Researcher: The target is a bacterial plasmid stabilization protein: MNWQVRYTKTFYKELAKIPEKVRQQIEEFAFGYTTKENPFGAGKVEKLKGYDDFYKVRFGSYRLGLRIDQENQVIEFRRVRHRQDIYRKFP

The starting antibody Fv is: VH: QVQLVQSGAEVKKPGASVKVSCKAFGYIFTNDTIHWVRQAPGQGLEWVGWINLHYGYTNYAQKFQGRVTMTRDTSISTAYMELSRLRSDDTAVYYCARADALTILFDIWGQGTMVTVSS VL: DIQMTQSPSSVSASVGDRVTIACRASESINNRLNWYQQRPGKAPQLLIYAASNLQSGVPSRFSGSGSGTDFTLTINSLQPEDFATYYCQQARITRPTFGGGTKLEIK

Modeller: All structures and binding changes here are computed predictions, unconfirmed by measurement.

Researcher: Numbering sequentially along the heavy chain (HC) and light chain (LC), what does HC Y55E/A101F do?

Modeller: It is predicted to impair binding severely. HC Y55 in CDR-H2 lies against target K9 and Y12, while HC A101 in CDR-H3 just reaches target F31. The variant cannot be placed reliably, so its contacts are unknown. Losing one ring or crowding in another could be responsible.

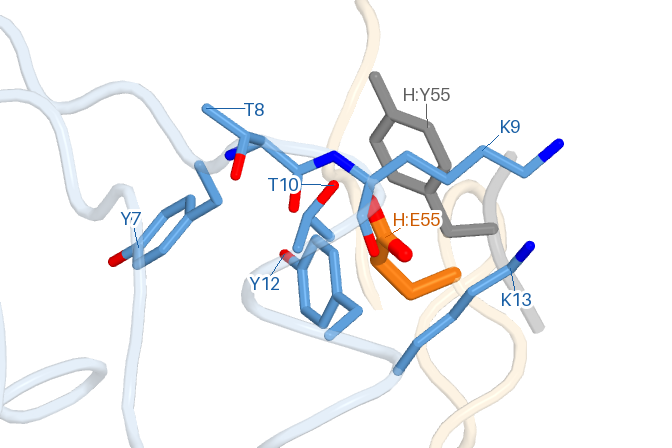
HC Y55E laid onto the earlier pose near target K9 and Y12, with the old side chain gray, the new orange and target residues blue. In every panel, a dashed line is a polar contact in that particular model; a bond that most other predictions lack is treated as absent in the text.

Researcher: What about HC Y57F with LC I93K?

Modeller: Predicted affinity decreases sharply. HC Y57 in CDR-H2 contacts target Y12, L15, A16 and E27, hydrogen-bonding to the last, and LC I93 in CDR-L3 rests on target E28. Phenylalanine lacks the hydroxyl for that bond, but with two swaps and no dependable pose, the cause stays open.

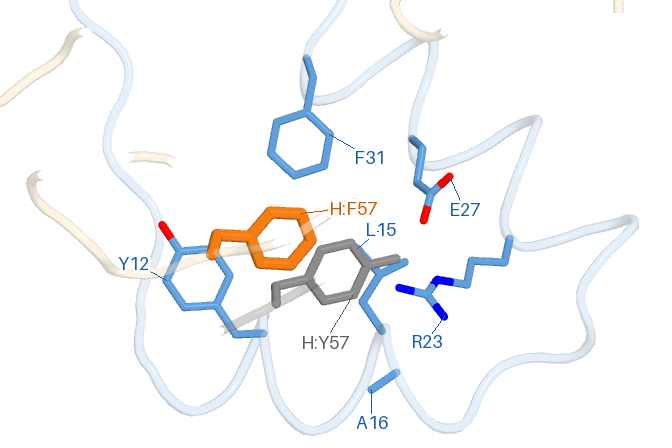
HC Y57F among target Y12, L15, A16 and E27.

Researcher: And HC A101I?

Modeller: It is predicted to boost binding greatly, and becomes the working design. Where alanine only grazes target F31, isoleucine fits against both Y7 and F31, probably filling a hydrophobic gap by their rings. The gain comes even though LC T94 loses its hydrogen bonds to target E28 and its close contact with F31.

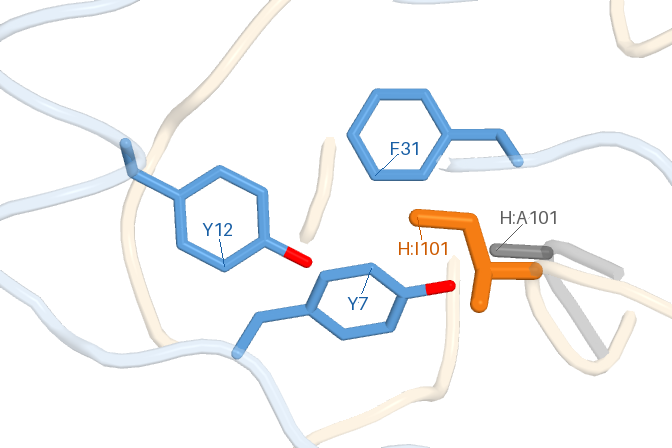
HC A101I beside target Y7, Y12 and F31.

Researcher: How does HC N31W fare?

Modeller: It ranks far worse than the working design. This CDR-H1 asparagine hydrogen-bonds to the backbone of target V5 and leans on Y7. Tryptophan's placement is uncertain, but its bulky ring probably cannot reproduce the small amide's bond.

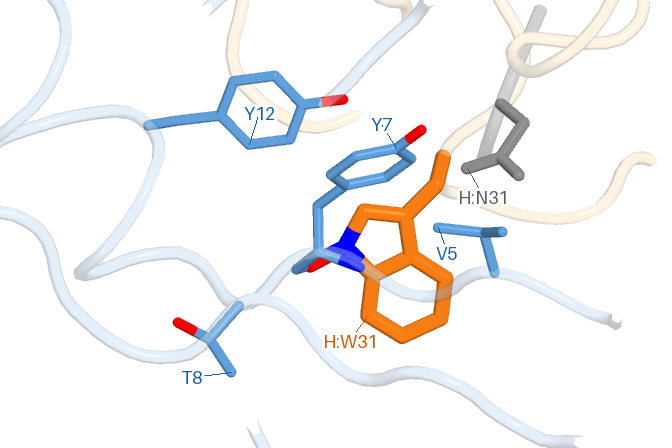
HC N31W near target V5 and Y7.

Researcher: What happens with HC Y57P and LC R32Q?

Modeller: The pair is predicted to be very harmful, and no trustworthy pose emerges. Proline removes the ring spanning target Y12, L15, A16 and E27, and may distort the backbone. Glutamine replaces a CDR-L1 arginine lying against target Y33. Either loss could matter.

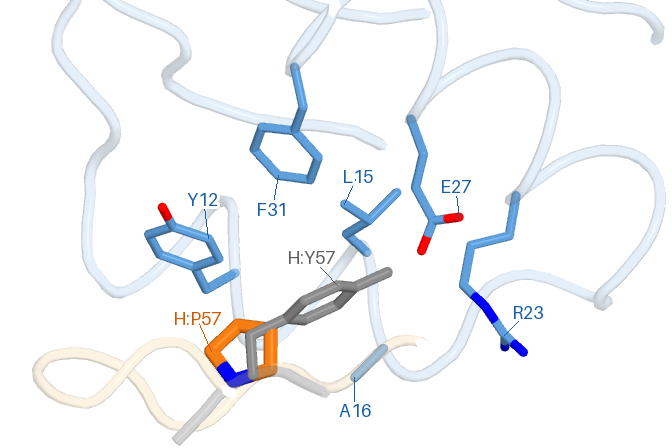
HC Y57P laid onto the earlier pose near target Y12, L15 and E27.

Researcher: And HC Y57V with LC R32I?

Modeller: That also ranks far worse, with the new contacts unresolved. Both replacements are hydrophobic, but valine has neither tyrosine's reach across the target's helical residues nor its hydroxyl for E27. Isoleucine's effect at target Y33 cannot be separated from that.

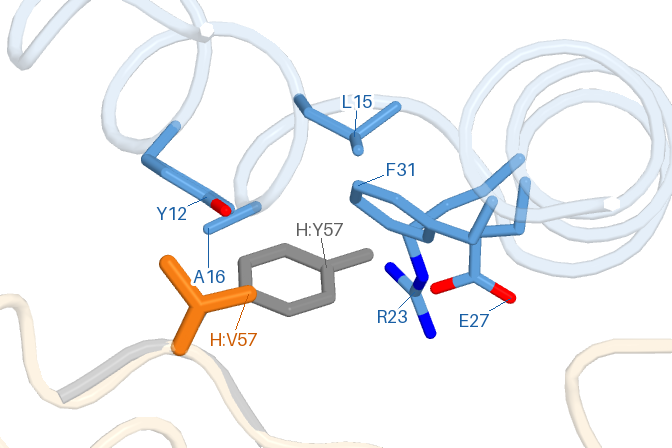
HC Y57V overlaid on the earlier pose beside target L15, A16 and E27.

Researcher: What does LC R92K do?

Modeller: It is predicted to be harmless, with no gain, and is not kept. This CDR-L3 arginine skims target E28, G32 and Y33, and lysine skims G32, Y33 and T34. The charge is preserved and the contacts stay marginal.

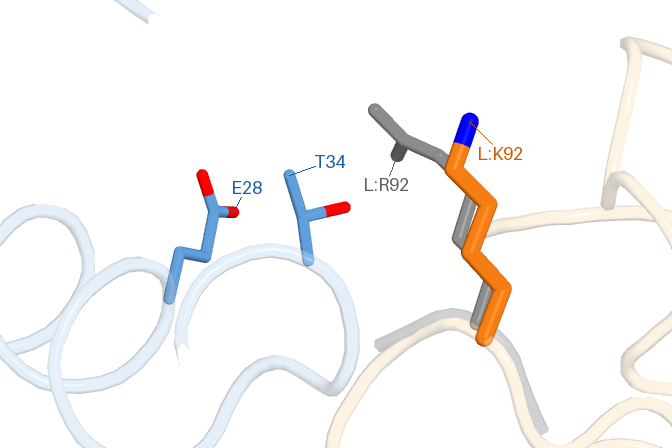
LC R92K near target E28 and T34.

Researcher: How about HC N52M with LC R95N?

Modeller: Together they are predicted to diminish binding greatly. Beforehand, HC N52 only brushes target Y12, and LC R95 target Q24. The variant has no reliable pose, and such faint contacts do not explain the drop.

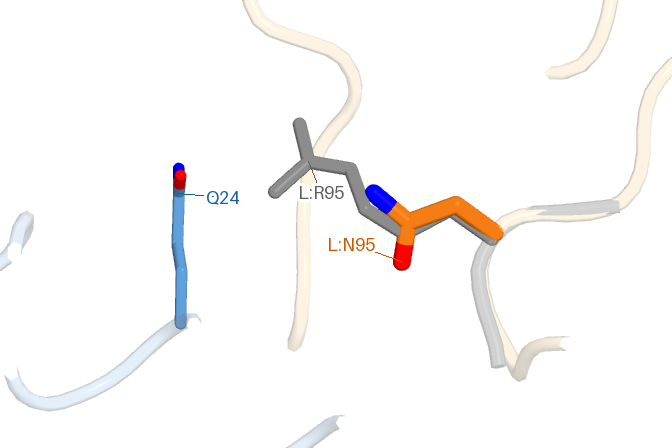
LC R95N laid onto the earlier pose beside target Q24.

Researcher: And LC R32S alone?

Modeller: Predicted affinity decreases steeply. The new arrangement is uncertain, but serine is probably too short to cover the ring of target Y33 as arginine does. This single swap shows that the position matters in the current working design.

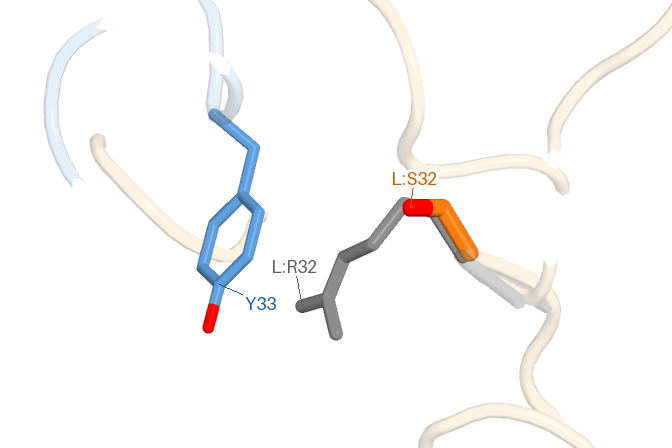
LC R32S overlaid on the earlier pose at target Y33.

Researcher: What about LC R92L?

Modeller: It ranks about the same, so arginine stays. Its glancing contacts give way to a backbone-to-backbone hydrogen bond with target Y33, and LC T94 regains its contact with target F31. An extra bond in a model need not bring a net benefit.

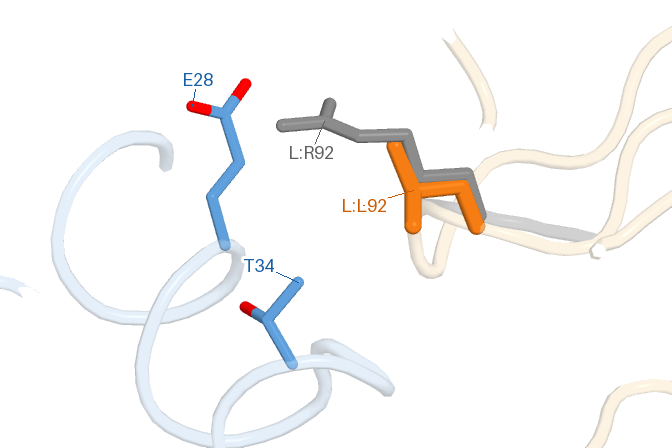
LC R92L near target E28 and T34.

Researcher: What comes of HC I104R with LC T94V?

Modeller: The pair is predicted to improve binding, and both swaps join the working design. HC I104 in CDR-H3 has no stable contact, whereas arginine reaches the backbone of target F31 with a hydrogen bond. LC T94 only grazes target E27 and F31, whereas valine nestles against E27 and E28 and bonds to E28 through its own backbone. HC N59 also gains a hydrogen bond to target E27, and LC R32 a salt bridge to target E37. Neither swap can take the credit alone.

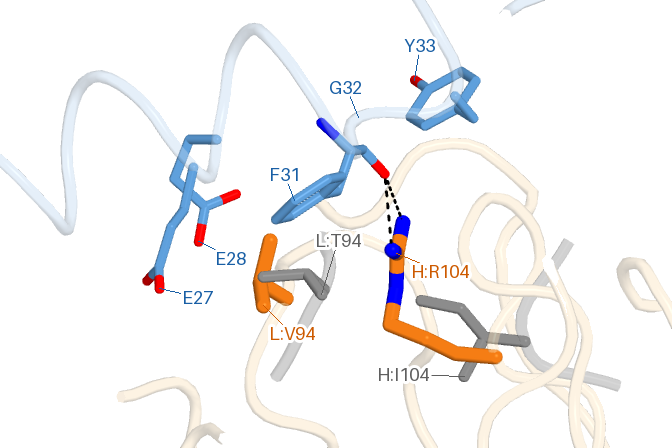
LC T94V and HC I104R around target E27, E28 and F31.

Researcher: How does LC R92L behave in this background?

Modeller: Predicted affinity is essentially unchanged, and the swap is left out. Arginine now rests against target Y33, and leucine trades that for the backbone bond to Y33, while LC R32 loses its salt bridge to target E37. These changes may offset one another.

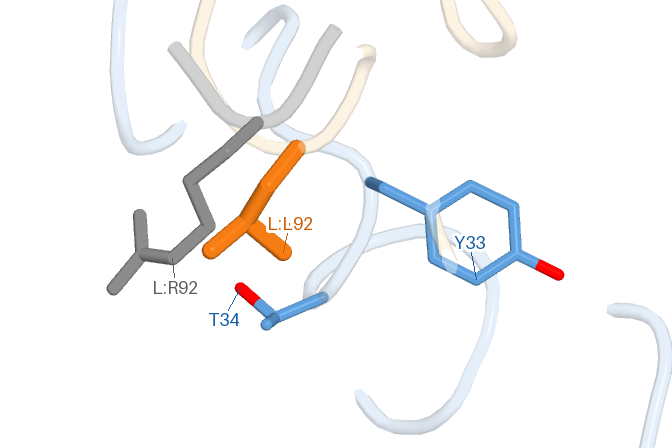
LC R92L beside target Y33 and T34.

Researcher: And LC R32I/V94R?

Modeller: It is predicted to impair binding badly, leaving no credible pose. Isoleucine replaces the arginine contacting target Y33 and E37, and a long arginine replaces the valine fitted against target E27 and E28. Positive charge might seem to suit those glutamates, but there may be too little room. The two effects are not separable.

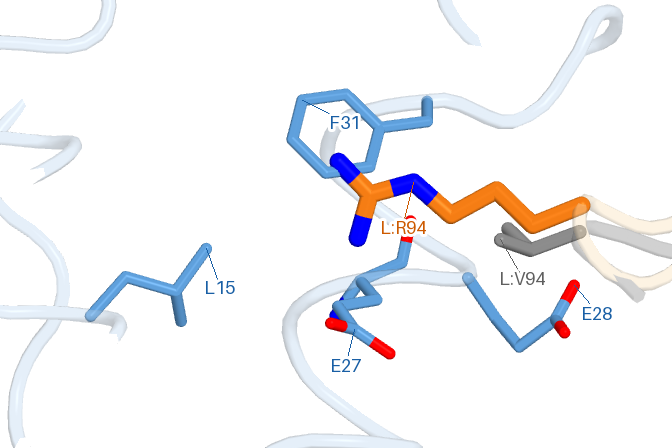
LC V94R laid onto the earlier pose near target E27, E28 and F31.

Researcher: What does LC I93R do?

Modeller: It is predicted to be harmless but no help, so the working design stays. Both side chains lie against target E28, and arginine forms no salt bridge despite the opposite charge.

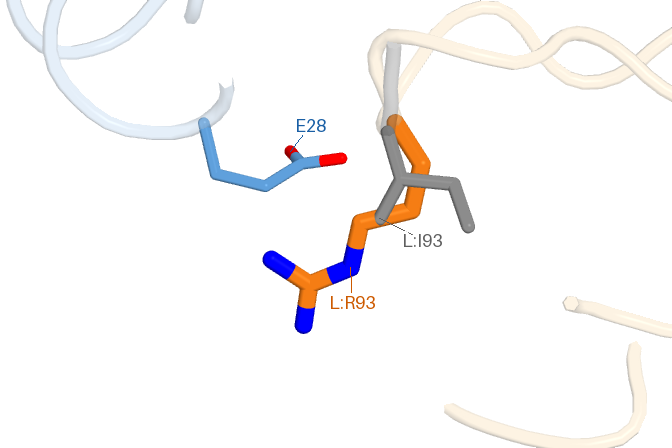
LC I93R beside target E28.

Researcher: And HC N52V together with LC I93R?

Modeller: Predicted affinity increases, and both are carried forward. In CDR-H2, valine sits against target Y12, which asparagine only brushes. LC R93 keeps the contact with target E28, while LC R32 loses its bridge to target E37. Since LC I93R alone is neutral, the gain probably comes from the compact hydrophobic valine meeting the tyrosine ring, though the swaps could cooperate.

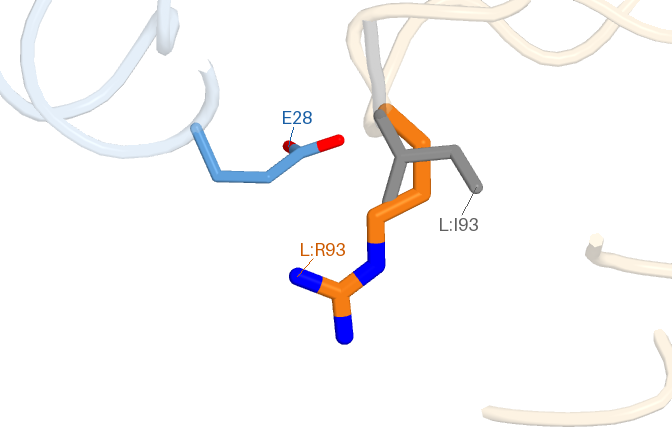
LC I93R in the paired variant, with target E28.

Researcher: How does HC Y55F with LC R32L fare?

Modeller: It ranks level with the working design and is not adopted. Phenylalanine retains the contacts with target K9 and Y12, and leucine the one with Y33. This suggests that neither the hydroxyl of HC Y55 nor the charge of LC R32 is essential here.

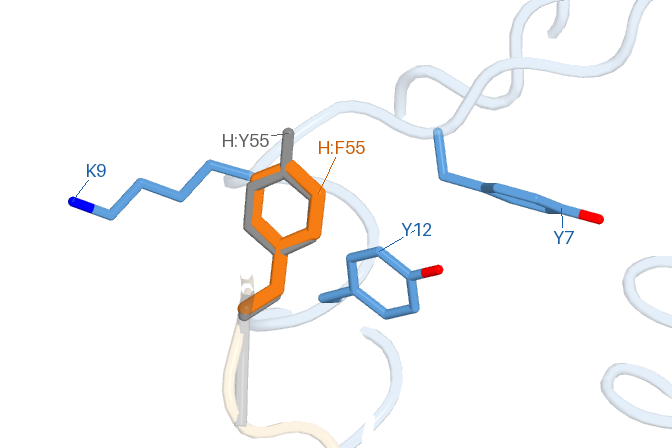
HC Y55F near target Y7, K9 and Y12.

Researcher: What about HC N59Y with LC R32F?

Modeller: This variant is predicted to diminish binding and is set aside. Tyrosine touches target E27 but lacks asparagine's hydrogen bond to it, and LC V94 loses its own contact there. Phenylalanine, like arginine, lies against target Y33. The disturbance around E27 is a plausible cause, though neither swap is isolated.

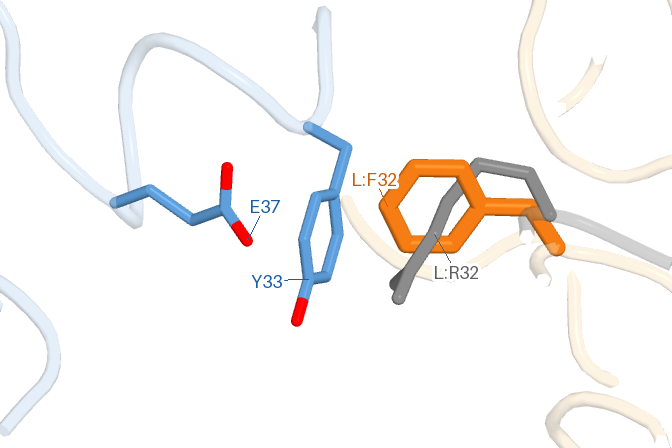
LC R32F near target Y33 and E37.

Researcher: Which design ranks best overall?

Modeller: The one carrying HC N52V/A101I/I104R and LC I93R/T94V. It ranks far better than the start, and its interface is modelled with confidence: VH: QVQLVQSGAEVKKPGASVKVSCKAFGYIFTNDTIHWVRQAPGQGLEWVGWIVLHYGYTNYAQKFQGRVTMTRDTSISTAYMELSRLRSDDTAVYYCARADILTRLFDIWGQGTMVTVSS VL: DIQMTQSPSSVSASVGDRVTIACRASESINNRLNWYQQRPGKAPQLLIYAASNLQSGVPSRFSGSGSGTDFTLTINSLQPEDFATYYCQQARRVRPTFGGGTKLEIK

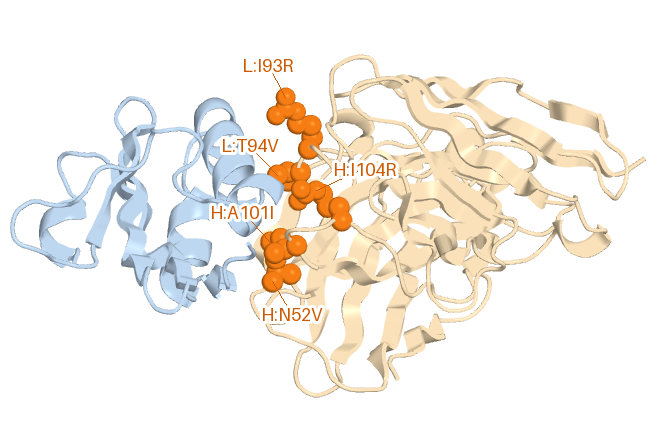
The whole final complex, with the target pale blue, the binder pale orange and side chains that differ from the start as orange spheres.

Researcher: What does this target want from a binder?

Modeller: The predictions favor hydrophobic side chains fitted against the target's aromatic residues. The clearest case is HC I101 on target Y7 and F31. HC W50 and HC L102 also cover F31, while HC V52 and a ring at HC 55 meet target Y12. Against target Y33, LC 32 appears to need enough side chain to cover the ring, which arginine or leucine can supply.

Around these, they favor well-placed hydrogen bonds: HC N31 and HC R104 to the target backbone at V5 and F31, HC Y57 and HC N59 to target E27, and the backbone of a compact LC V94 to target E28. LC R95 adds a salt bridge to target E20 in the final model, and LC 92 and LC 93 tolerate the swaps tried singly.

The predictions argue against tryptophan at HC 31 and serine at LC 32. Less directly, because the evidence comes from paired swaps, they discourage replacing HC Y57 or LC R95, putting an acid at HC 55, and adding more bulk at HC 52, HC 59, HC 101 or LC 94.